# Nanobody design against a Methylobacterium DUF6894 family protein

Target sequence: MPGWPGPSRPETVAVARYFFEIENGGLHRDDTGAECRDLDEVRAIAVRTLTGIAAEEAVLHDRHTIAVAVRDAAGTSVLDVTLTLTAAWSRRPEA

Starting nanobody (the binder), numbered sequentially along the chain: QVQLVESGGGVVQAGGSLRLSCAASGSGFKILEMAWYRQAPGNVRRLVAAIETLNGAINYEDSVRGRFTISRDNAENTVSLQMNSLKPEDTAIYYCNVFSINRRRYKISKSWGQGTQVTVSS

Backbone model:
């Protein structure tokens, strides 16, 4: 689900900056980060990043793993998300 | 970097309508979500509506559901917000927000427009 709260909205106190490091065949560090209003937005960004990359790349491989590691400005790990596609033919296509 | 240009704001009577538009430009990125936020005087910026580009999923803040409609054009670089049945509490600066990823560096970005004023008079 997107990070929408239930019937009542959470109070927004202050945005904080989070750093989204992407693993996709190699580590891609994030030295810039993005401001997020809460942890629901952090999760939504991480998941949408993975699905966005997968939409363009996963169709090229029978096995594809993409991960996002999120940390706060203090360097503390906040969230780890992994997306894995594994495709196996029930009848092997001709090589 | 994505550059955003907003338009369509103005002054309108309660019950009226406005259409906001935001055009995104730049190269080398993939837009993953486009959204409208608003900021009333003395308050924080709050999400109004968002649309995901891959699946077209749309989310609205409860107070605008049924009155506001977010849409993208087929070119995928312009997002609009049709605002109907406007109320004085809709008065705010409206900001376009675009979430994108640089295709080569796999670097995420959230970009903001400059804001456009919407004023609803009674």
């Amino acid at each position: 689900m997107p990070g929408w709260p239930g019937p009542s909205r959470p109070e927004t106190v202050a945005v904080a900056r989070y750093f989204f490091e992407i693993e996709n065949g190699g580590l891609h560090r994030d030295d810039t980060g993005a401001e997020c209003r809460d942890l629901d937005e952090v999760r939504a960004i991480a998941v949408r990043t993975l699905t966005g990359i997968a939409a363009e790349e996963a169709v090229l491989h029978d096995r594809h793993t993409i991960a996002v590691a999120v940390r706060d400005a203090a360097g503390t790990s906040v969230l780890d998300v992994t997306l894995t596609l594994t495709a196996a033919w029930s009848r092997r296509p001709e090589a | 970097q994505v550059q955003l240009v907003e338009s369509g704001g103005g002054v309108v009577q309660a019950g009226g309508s406005l259409r906001l538009s935001c055009a995104a430009s730049g190269s080398g990125f993939k837009i993953l979500e486009m959204a409208w936020y608003r900021q009333a005087p003395g308050n924080v910026r709050r999400l109004v509506a968002a649309i995901e580009t891959l699946n077209g999923a749309i989310n609205y803040e409860d107070s605008v559901r049924g009155r506001f409609t977010i849409s993208r054009d087929n070119a995928e670089n312009t997002v609009s917000l049709q605002m109907n049945s406007l109320k004085p509490e809709d008065t705010a600066i409206y900001y376009c927000n675009v979430f994108s990823i640089n295709r080569r560096r796999y670097k995420i970005s959230k970009s903001w427009g400059q804001g456009t004023q919407v004023t609803v008079s009674s």

All structures and outcomes here are computed predictions, and none was measured in an assay.

## 1. E52D+I101L+K110N

Here E52D+I101L+K110N raised predicted binding over the starting design. In CDR2, D52 kept the salt bridge to target R48. In CDR3, L101 added target T49 to its packing against I53. N110 retained the hydrogen bond to the target's E35 backbone but gave up the lysine's contacts with E41 and I45.

The pose also shifted. Binder L32 reached target I45, binder E33 left target R48 to pair with R37, close to the like-charged E41, and binder K30 lost target E56. No single change could be credited, and all three entered the baseline.

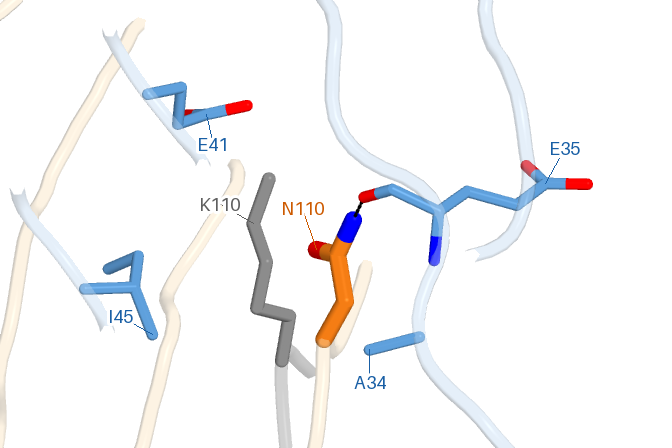
K110N beside target A34, E35, E41 and I45, with the old side chain gray, the new one orange and target residues blue. Only one of the repeated predictions is pictured each time, with dashes for its possible hydrogen bonds; some don't hold up in repeat predictions, and the text doesn't count them.

## 2. N55W

The N55W mutant was predicted to bind far less avidly than the baseline. N55 in CDR2 had only grazed target R48, and with tryptophan the model could not place the binder reliably. The large ring may have crowded this edge of the site, although so faint an original contact explained little.

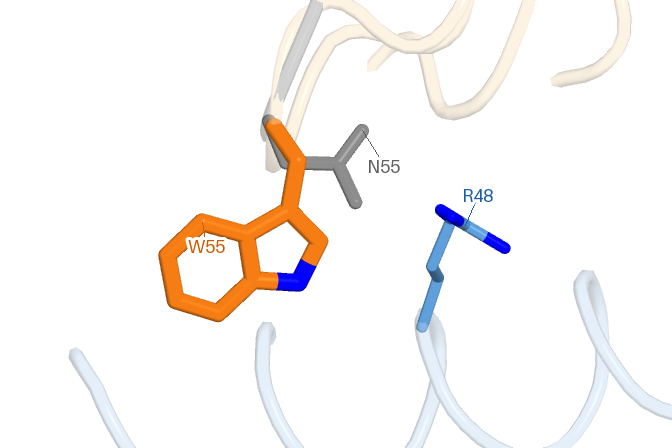
N55W laid onto the earlier pose, near target R48.

## 3. N110L

With N110L introduced, binding was expected to weaken sharply. N110 had hydrogen-bonded to the backbone of target E35, and the mutant had no dependable docking position. Leucine is close to asparagine in size but has no polar group, which suggested that this spot needed a hydrogen-bonding side chain.

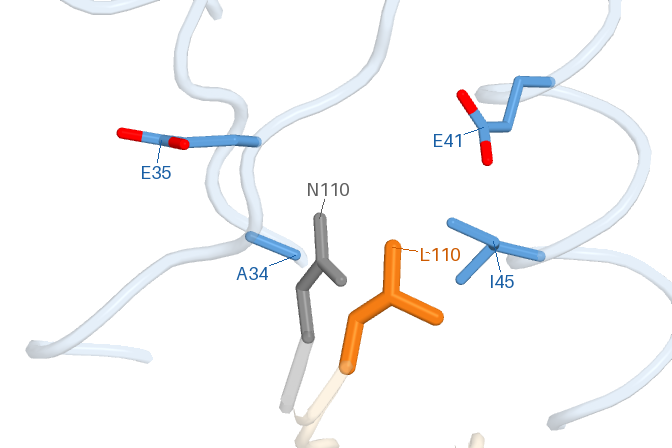
N110L with target A34, E35, E41 and I45.

## 4. N59I+L101M+Y106Q

It seemed that N59I+L101M+Y106Q left predicted affinity far lower. N59 in CDR2 had made no lasting contact, whereas L101 had rested on target T49 and I53. Y106 in CDR3 had packed against target I22, H28 and I53 and hydrogen-bonded to N24 and E57. The mutant's placement was uncertain, so the loss could not be traced to one change.

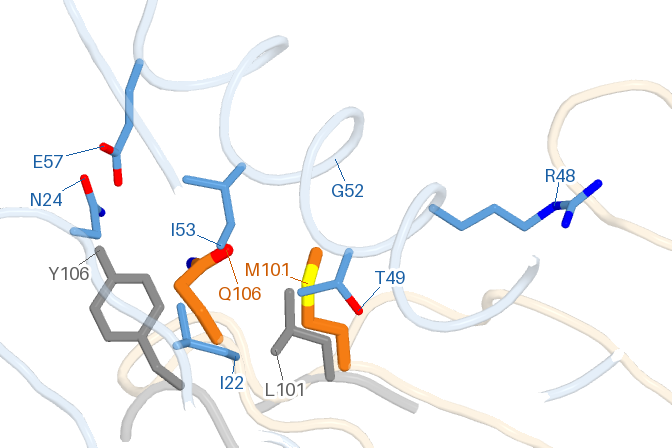
Y106Q and L101M laid onto the earlier pose, near target I22, N24, T49, I53 and E57.

## 5. F99H

Here F99H improved modelled binding. F99 in CDR3 had packed against target C36, E41 and I45. Histidine kept the I45 contact and added a hydrogen bond to the target's E35 backbone. Binder N110 also engaged E35 more fully, and framework Y37 met target V15. A ring able both to pack and to hydrogen-bond probably suited this border between a target helix and strand. H99 joined the baseline.

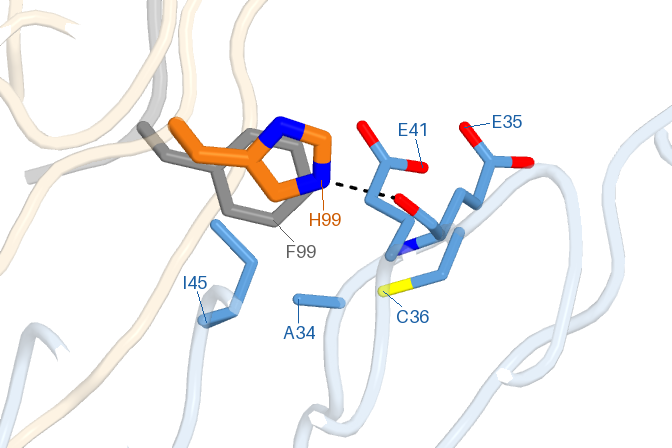
F99H with target A34, E35, C36, E41 and I45.

## 6. D52S

The D52S mutant was likely, by prediction, to bind less avidly than the baseline. D52 had formed a salt bridge with target R48, while the short, neutral serine made no consistent contact. Both glutamate and aspartate had paired with this arginine, so the negative charge was probably what mattered.

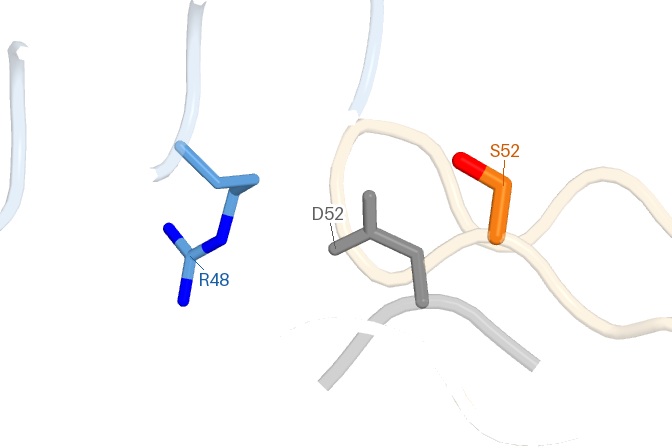
D52S with target R48.

## 7. N55R+L101Y+Y106R

Introducing N55R+L101Y+Y106R was predicted to weaken binding greatly, and no reliable complex emerged. R55 put a positive charge where asparagine had brushed target R48. Y101 added bulk at the contact with target T49, and R106 replaced the ring lying against target I22, H28 and I53. Any of these could have contributed.

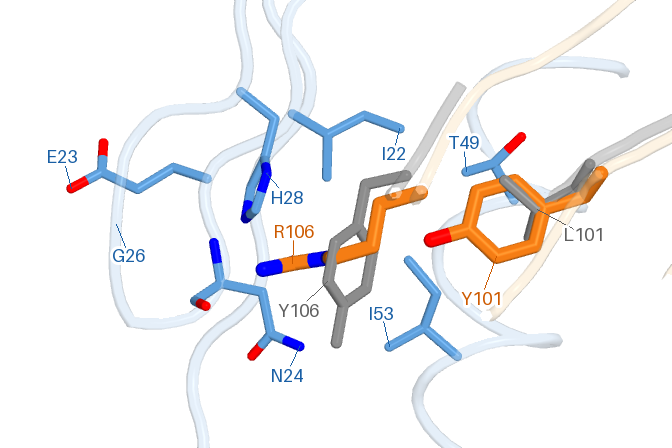
Y106R and L101Y laid onto the earlier pose, near target I22, N24, H28, T49 and I53.

## 8. E33I

E33I appeared to leave computed affinity lower. E33 in CDR1 had formed a salt bridge with target R37 while lying against the like-charged E41. Isoleucine removed both charge interactions and packed on target E41 and I45, but neighboring binder L32 lost its hold on target I45 and R48. The cost may have come from disturbing L32, perhaps along with the lost salt bridge.

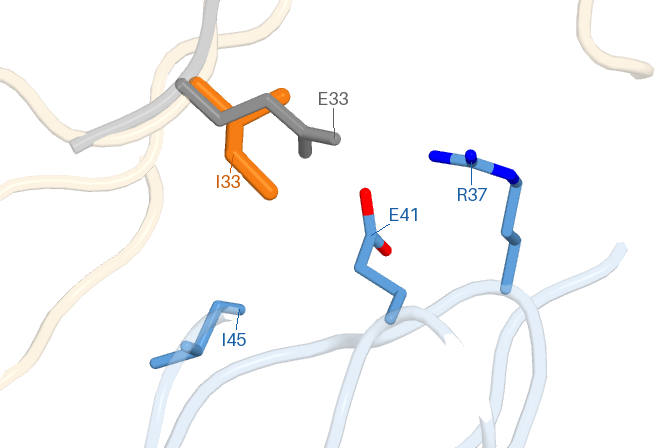
E33I with target R37, E41 and I45.

## 9. E33D+R105K+Y106V

Here E33D+R105K+Y106V kept predicted binding steady. D33 no longer reached target R37 yet stayed close to E41, and K105 in CDR3 skimmed target H28 as arginine had. V106 still packed on target I22 and H28 but lost I53 and the hydrogen bonds to N24 and E57. Binder Y37 also left target V15.

Neither the R37 salt bridge nor the tyrosine's hydrogen bonds therefore looked essential, at least in this combination. The baseline was unchanged.

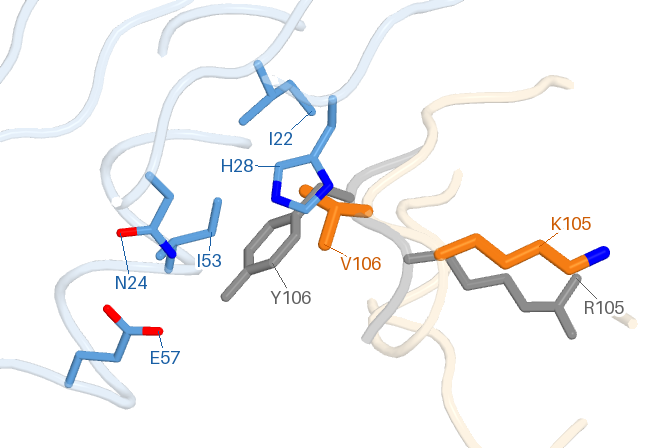
Y106V and R105K with target I22, N24, H28, I53 and E57.

## 10. N110S

The N110S mutant was expected to bind about as well as the baseline. Serine preserved the packing on target A34 and E35 and the hydrogen bond to the E35 backbone, losing only the additional bond to that residue. Set beside the leucine result, this pointed to the backbone bond as the important one. The baseline kept N110.

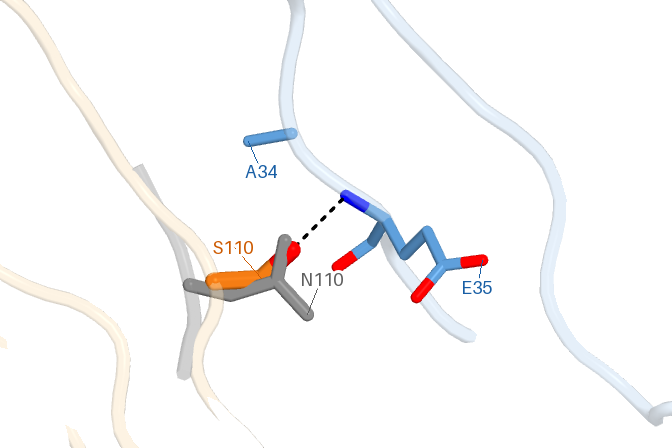
N110S with target A34 and E35.

## 11. E33S+I108R+S109M

With E33S+I108R+S109M in the binder, modelled binding fell steeply and the pose became uncertain. E33 had paired with target R37, and S109 in CDR3 had scarcely met target A34. I108 had sat in a largely hydrophobic patch of target F20, I22, I45 and T49. Forcing a charged arginine into that patch was a plausible cause, but it was not tested alone.

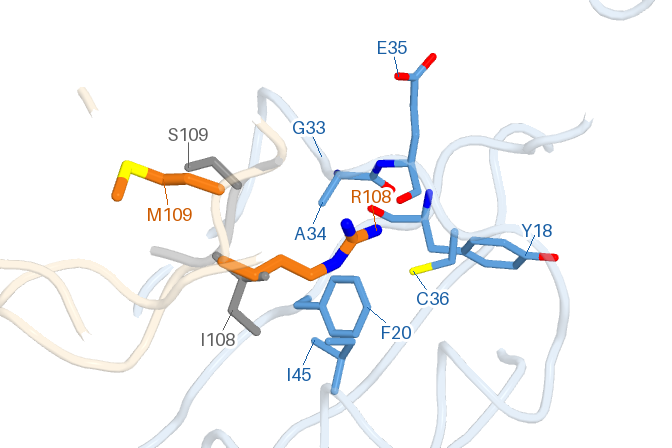
I108R and S109M laid onto the earlier pose, near target F20, A34, E35 and I45.

## 12. I108V

It seemed that I108V left predicted affinity higher. Valine kept the packing on target F20 and T49 and gave up isoleucine's contacts with I22 and I45. The contacts alone did not explain the gain, though a smaller hydrophobic side chain may have fitted more comfortably. V108 was carried into the baseline.

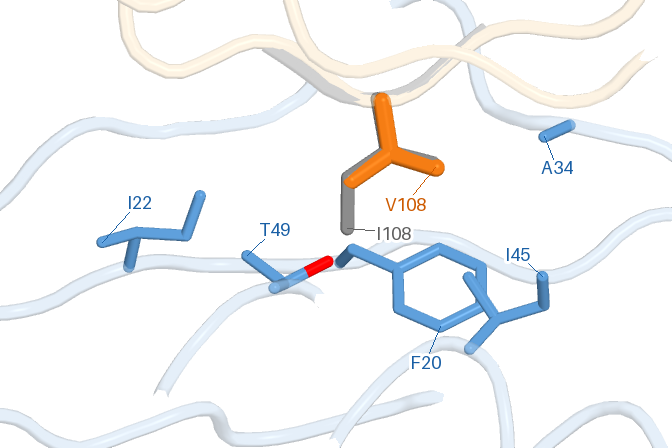
I108V with target F20, I22, A34, I45 and T49.

## 13. I58T+H99F+N110P

Here I58T+H99F+N110P lowered predicted binding drastically, leaving no trustworthy pose. I58 in CDR2 had not been a steady contact. H99 and N110 had both hydrogen-bonded to the target's E35 backbone, which neither replacement side chain can do. F99 had been tolerated in earlier baselines, so its return was unlikely to be the whole cause. Proline may also have distorted the end of CDR3.

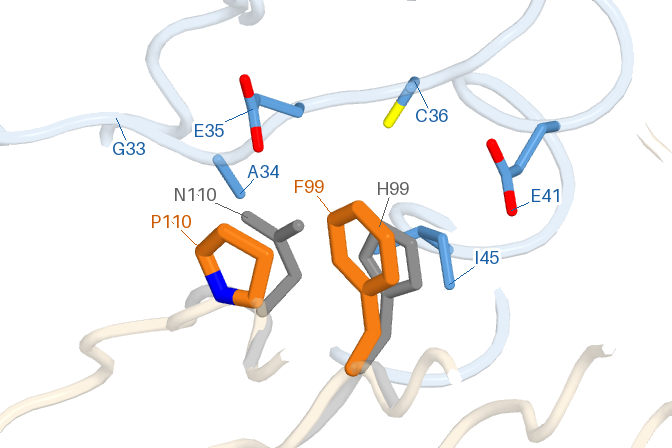
H99F and N110P laid onto the earlier pose, near target A34, E35, C36, E41 and I45.

## 14. H99F+L101F+N110F

The H99F+L101F+N110F mutant was predicted to bind much less avidly than the baseline and could not be docked with confidence. Phenylalanines replaced both side chains that had bonded to the target's E35 backbone, as well as the leucine on target T49. Lost hydrogen bonds and crowding were both possible reasons.

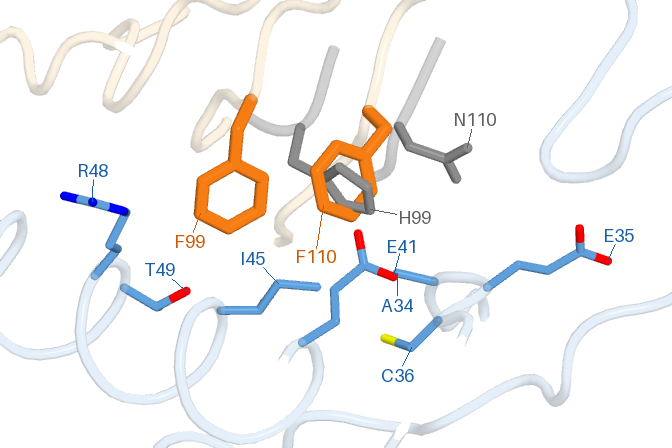
H99F and N110F with target E35, C36, E41, I45, R48 and T49.

## 15. Y106N

When Y106N was introduced, computed binding stayed about the same. Asparagine kept the packing on target I22 and H28 and the hydrogen bond to N24, but did not reach I53 or E57. Binder R103 also lost its salt bridge to target E56. As with valine, a smaller neutral side chain seemed sufficient. Y106 stayed in the baseline.

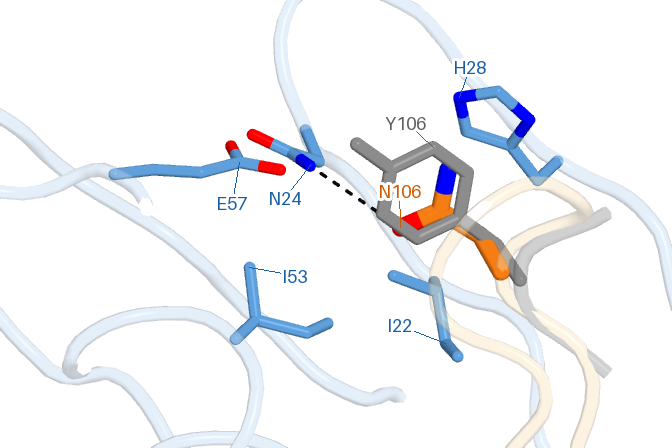
Y106N with target I22, N24, H28, I53 and E57.

## 16. Y106E

Y106E appeared to leave predicted affinity far lower. Glutamate touched target I22, H28 and N24 much as asparagine had, but brought a negative charge close to target E57. The pose shifted: binder L32 lost target I45, binder E33 moved from target R37 and E41 to R48, and binder K30 paired with target E56. Since neutral asparagine had been tolerated, charge repulsion was the likeliest cause.

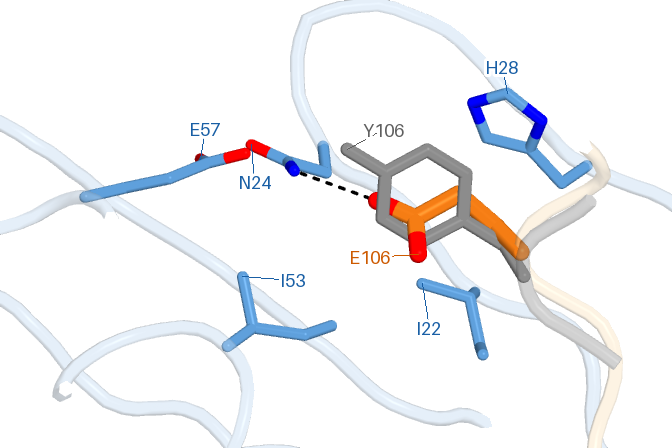
Y106E with target I22, N24, H28, I53 and E57.

## 17. K30T+L32V+L54E

Here K30T+L32V+L54E reduced modelled binding. In CDR1, T30 lost the lysine's contact with target G52, and V32 kept target R48 but fell short of I45. In CDR2, E54 packed on target R48 as leucine had, without forming a salt bridge. Reduced CDR1 packing may have been responsible, although the changes were not separated.

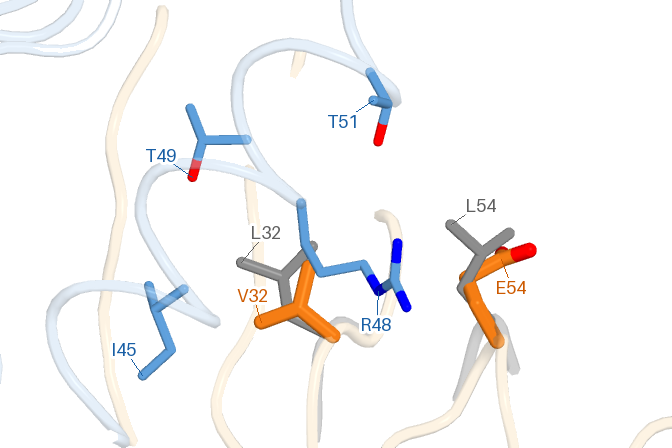
L32V and L54E with target I45, R48, T49 and T51.

## 18. N59G+Y106F+N110Y

The N59G+Y106F+N110Y mutant was expected to bind far less avidly than the baseline, and its pose was unresolved. N59 had only brushed target R37. F106 lacked the hydroxyl for bonding to target N24 and E57, but the valine mutant had managed without those bonds. The bulky Y110, replacing the asparagine at target E35, was the stronger suspect, though unproven.

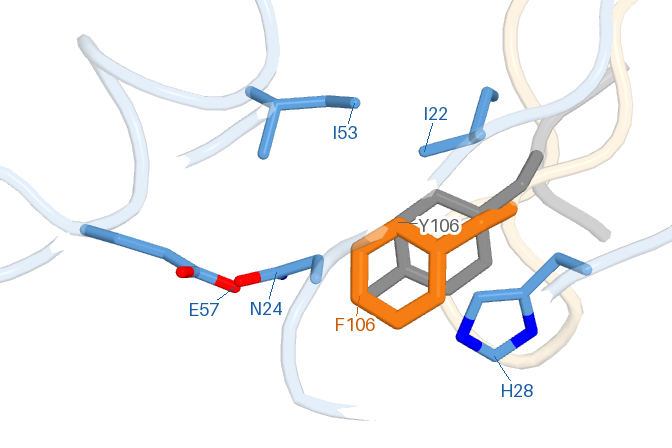
Y106F with target I22, N24, H28, I53 and E57.

## Final design

The best design came from mutant 12 and carried E52D+F99H+I101L+I108V+K110N. It was predicted to bind far better than the start, with a confidently modelled interface.

Final sequence: QVQLVESGGGVVQAGGSLRLSCAASGSGFKILEMAWYRQAPGNVRRLVAAIDTLNGAINYEDSVRGRFTISRDNAENTVSLQMNSLKPEDTAIYYCNVHSLNRRRYKVSNSWGQGTQVTVSS

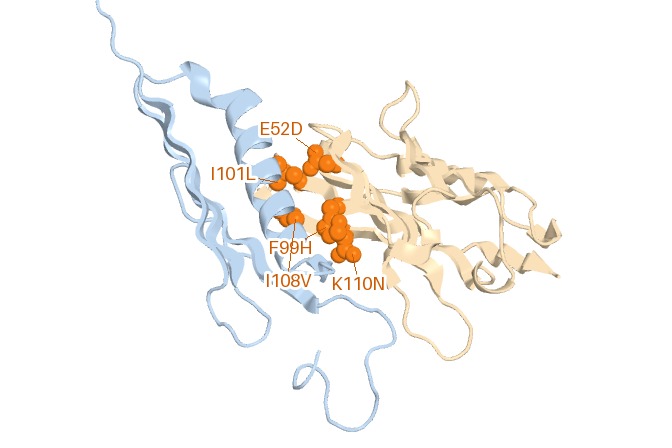
The whole final complex, with the target pale blue, the binder pale orange and side chains that differ from the start as orange spheres.

## What the target wants from a binder

The predictions favored hydrogen bonds to the target's E35 backbone, from histidine at binder position 99 and a small polar residue, asparagine or serine, at 110. They also favored an acid at 52 to pair with target R48, and a compact hydrophobic residue at 108, with valine preferred to isoleucine against target F20 and T49.

The best model had L101 on target T49 and L32 on target I45 and R48, though neither leucine was tested alone. Binder 33 did better with an acid than with isoleucine. Position 106, against target I22 and H28, accepted tyrosine or asparagine, and valine in combination. Framework contacts with target T12 to V15 completed the interface but were never varied.

The predictions argued against an acid at binder 106 near target E57, tryptophan at 55, serine at 52 and leucine at 110. Proline or aromatics at 110, aromatics at 101 and arginine at 108 also looked unfavorable, but appeared only alongside other changes.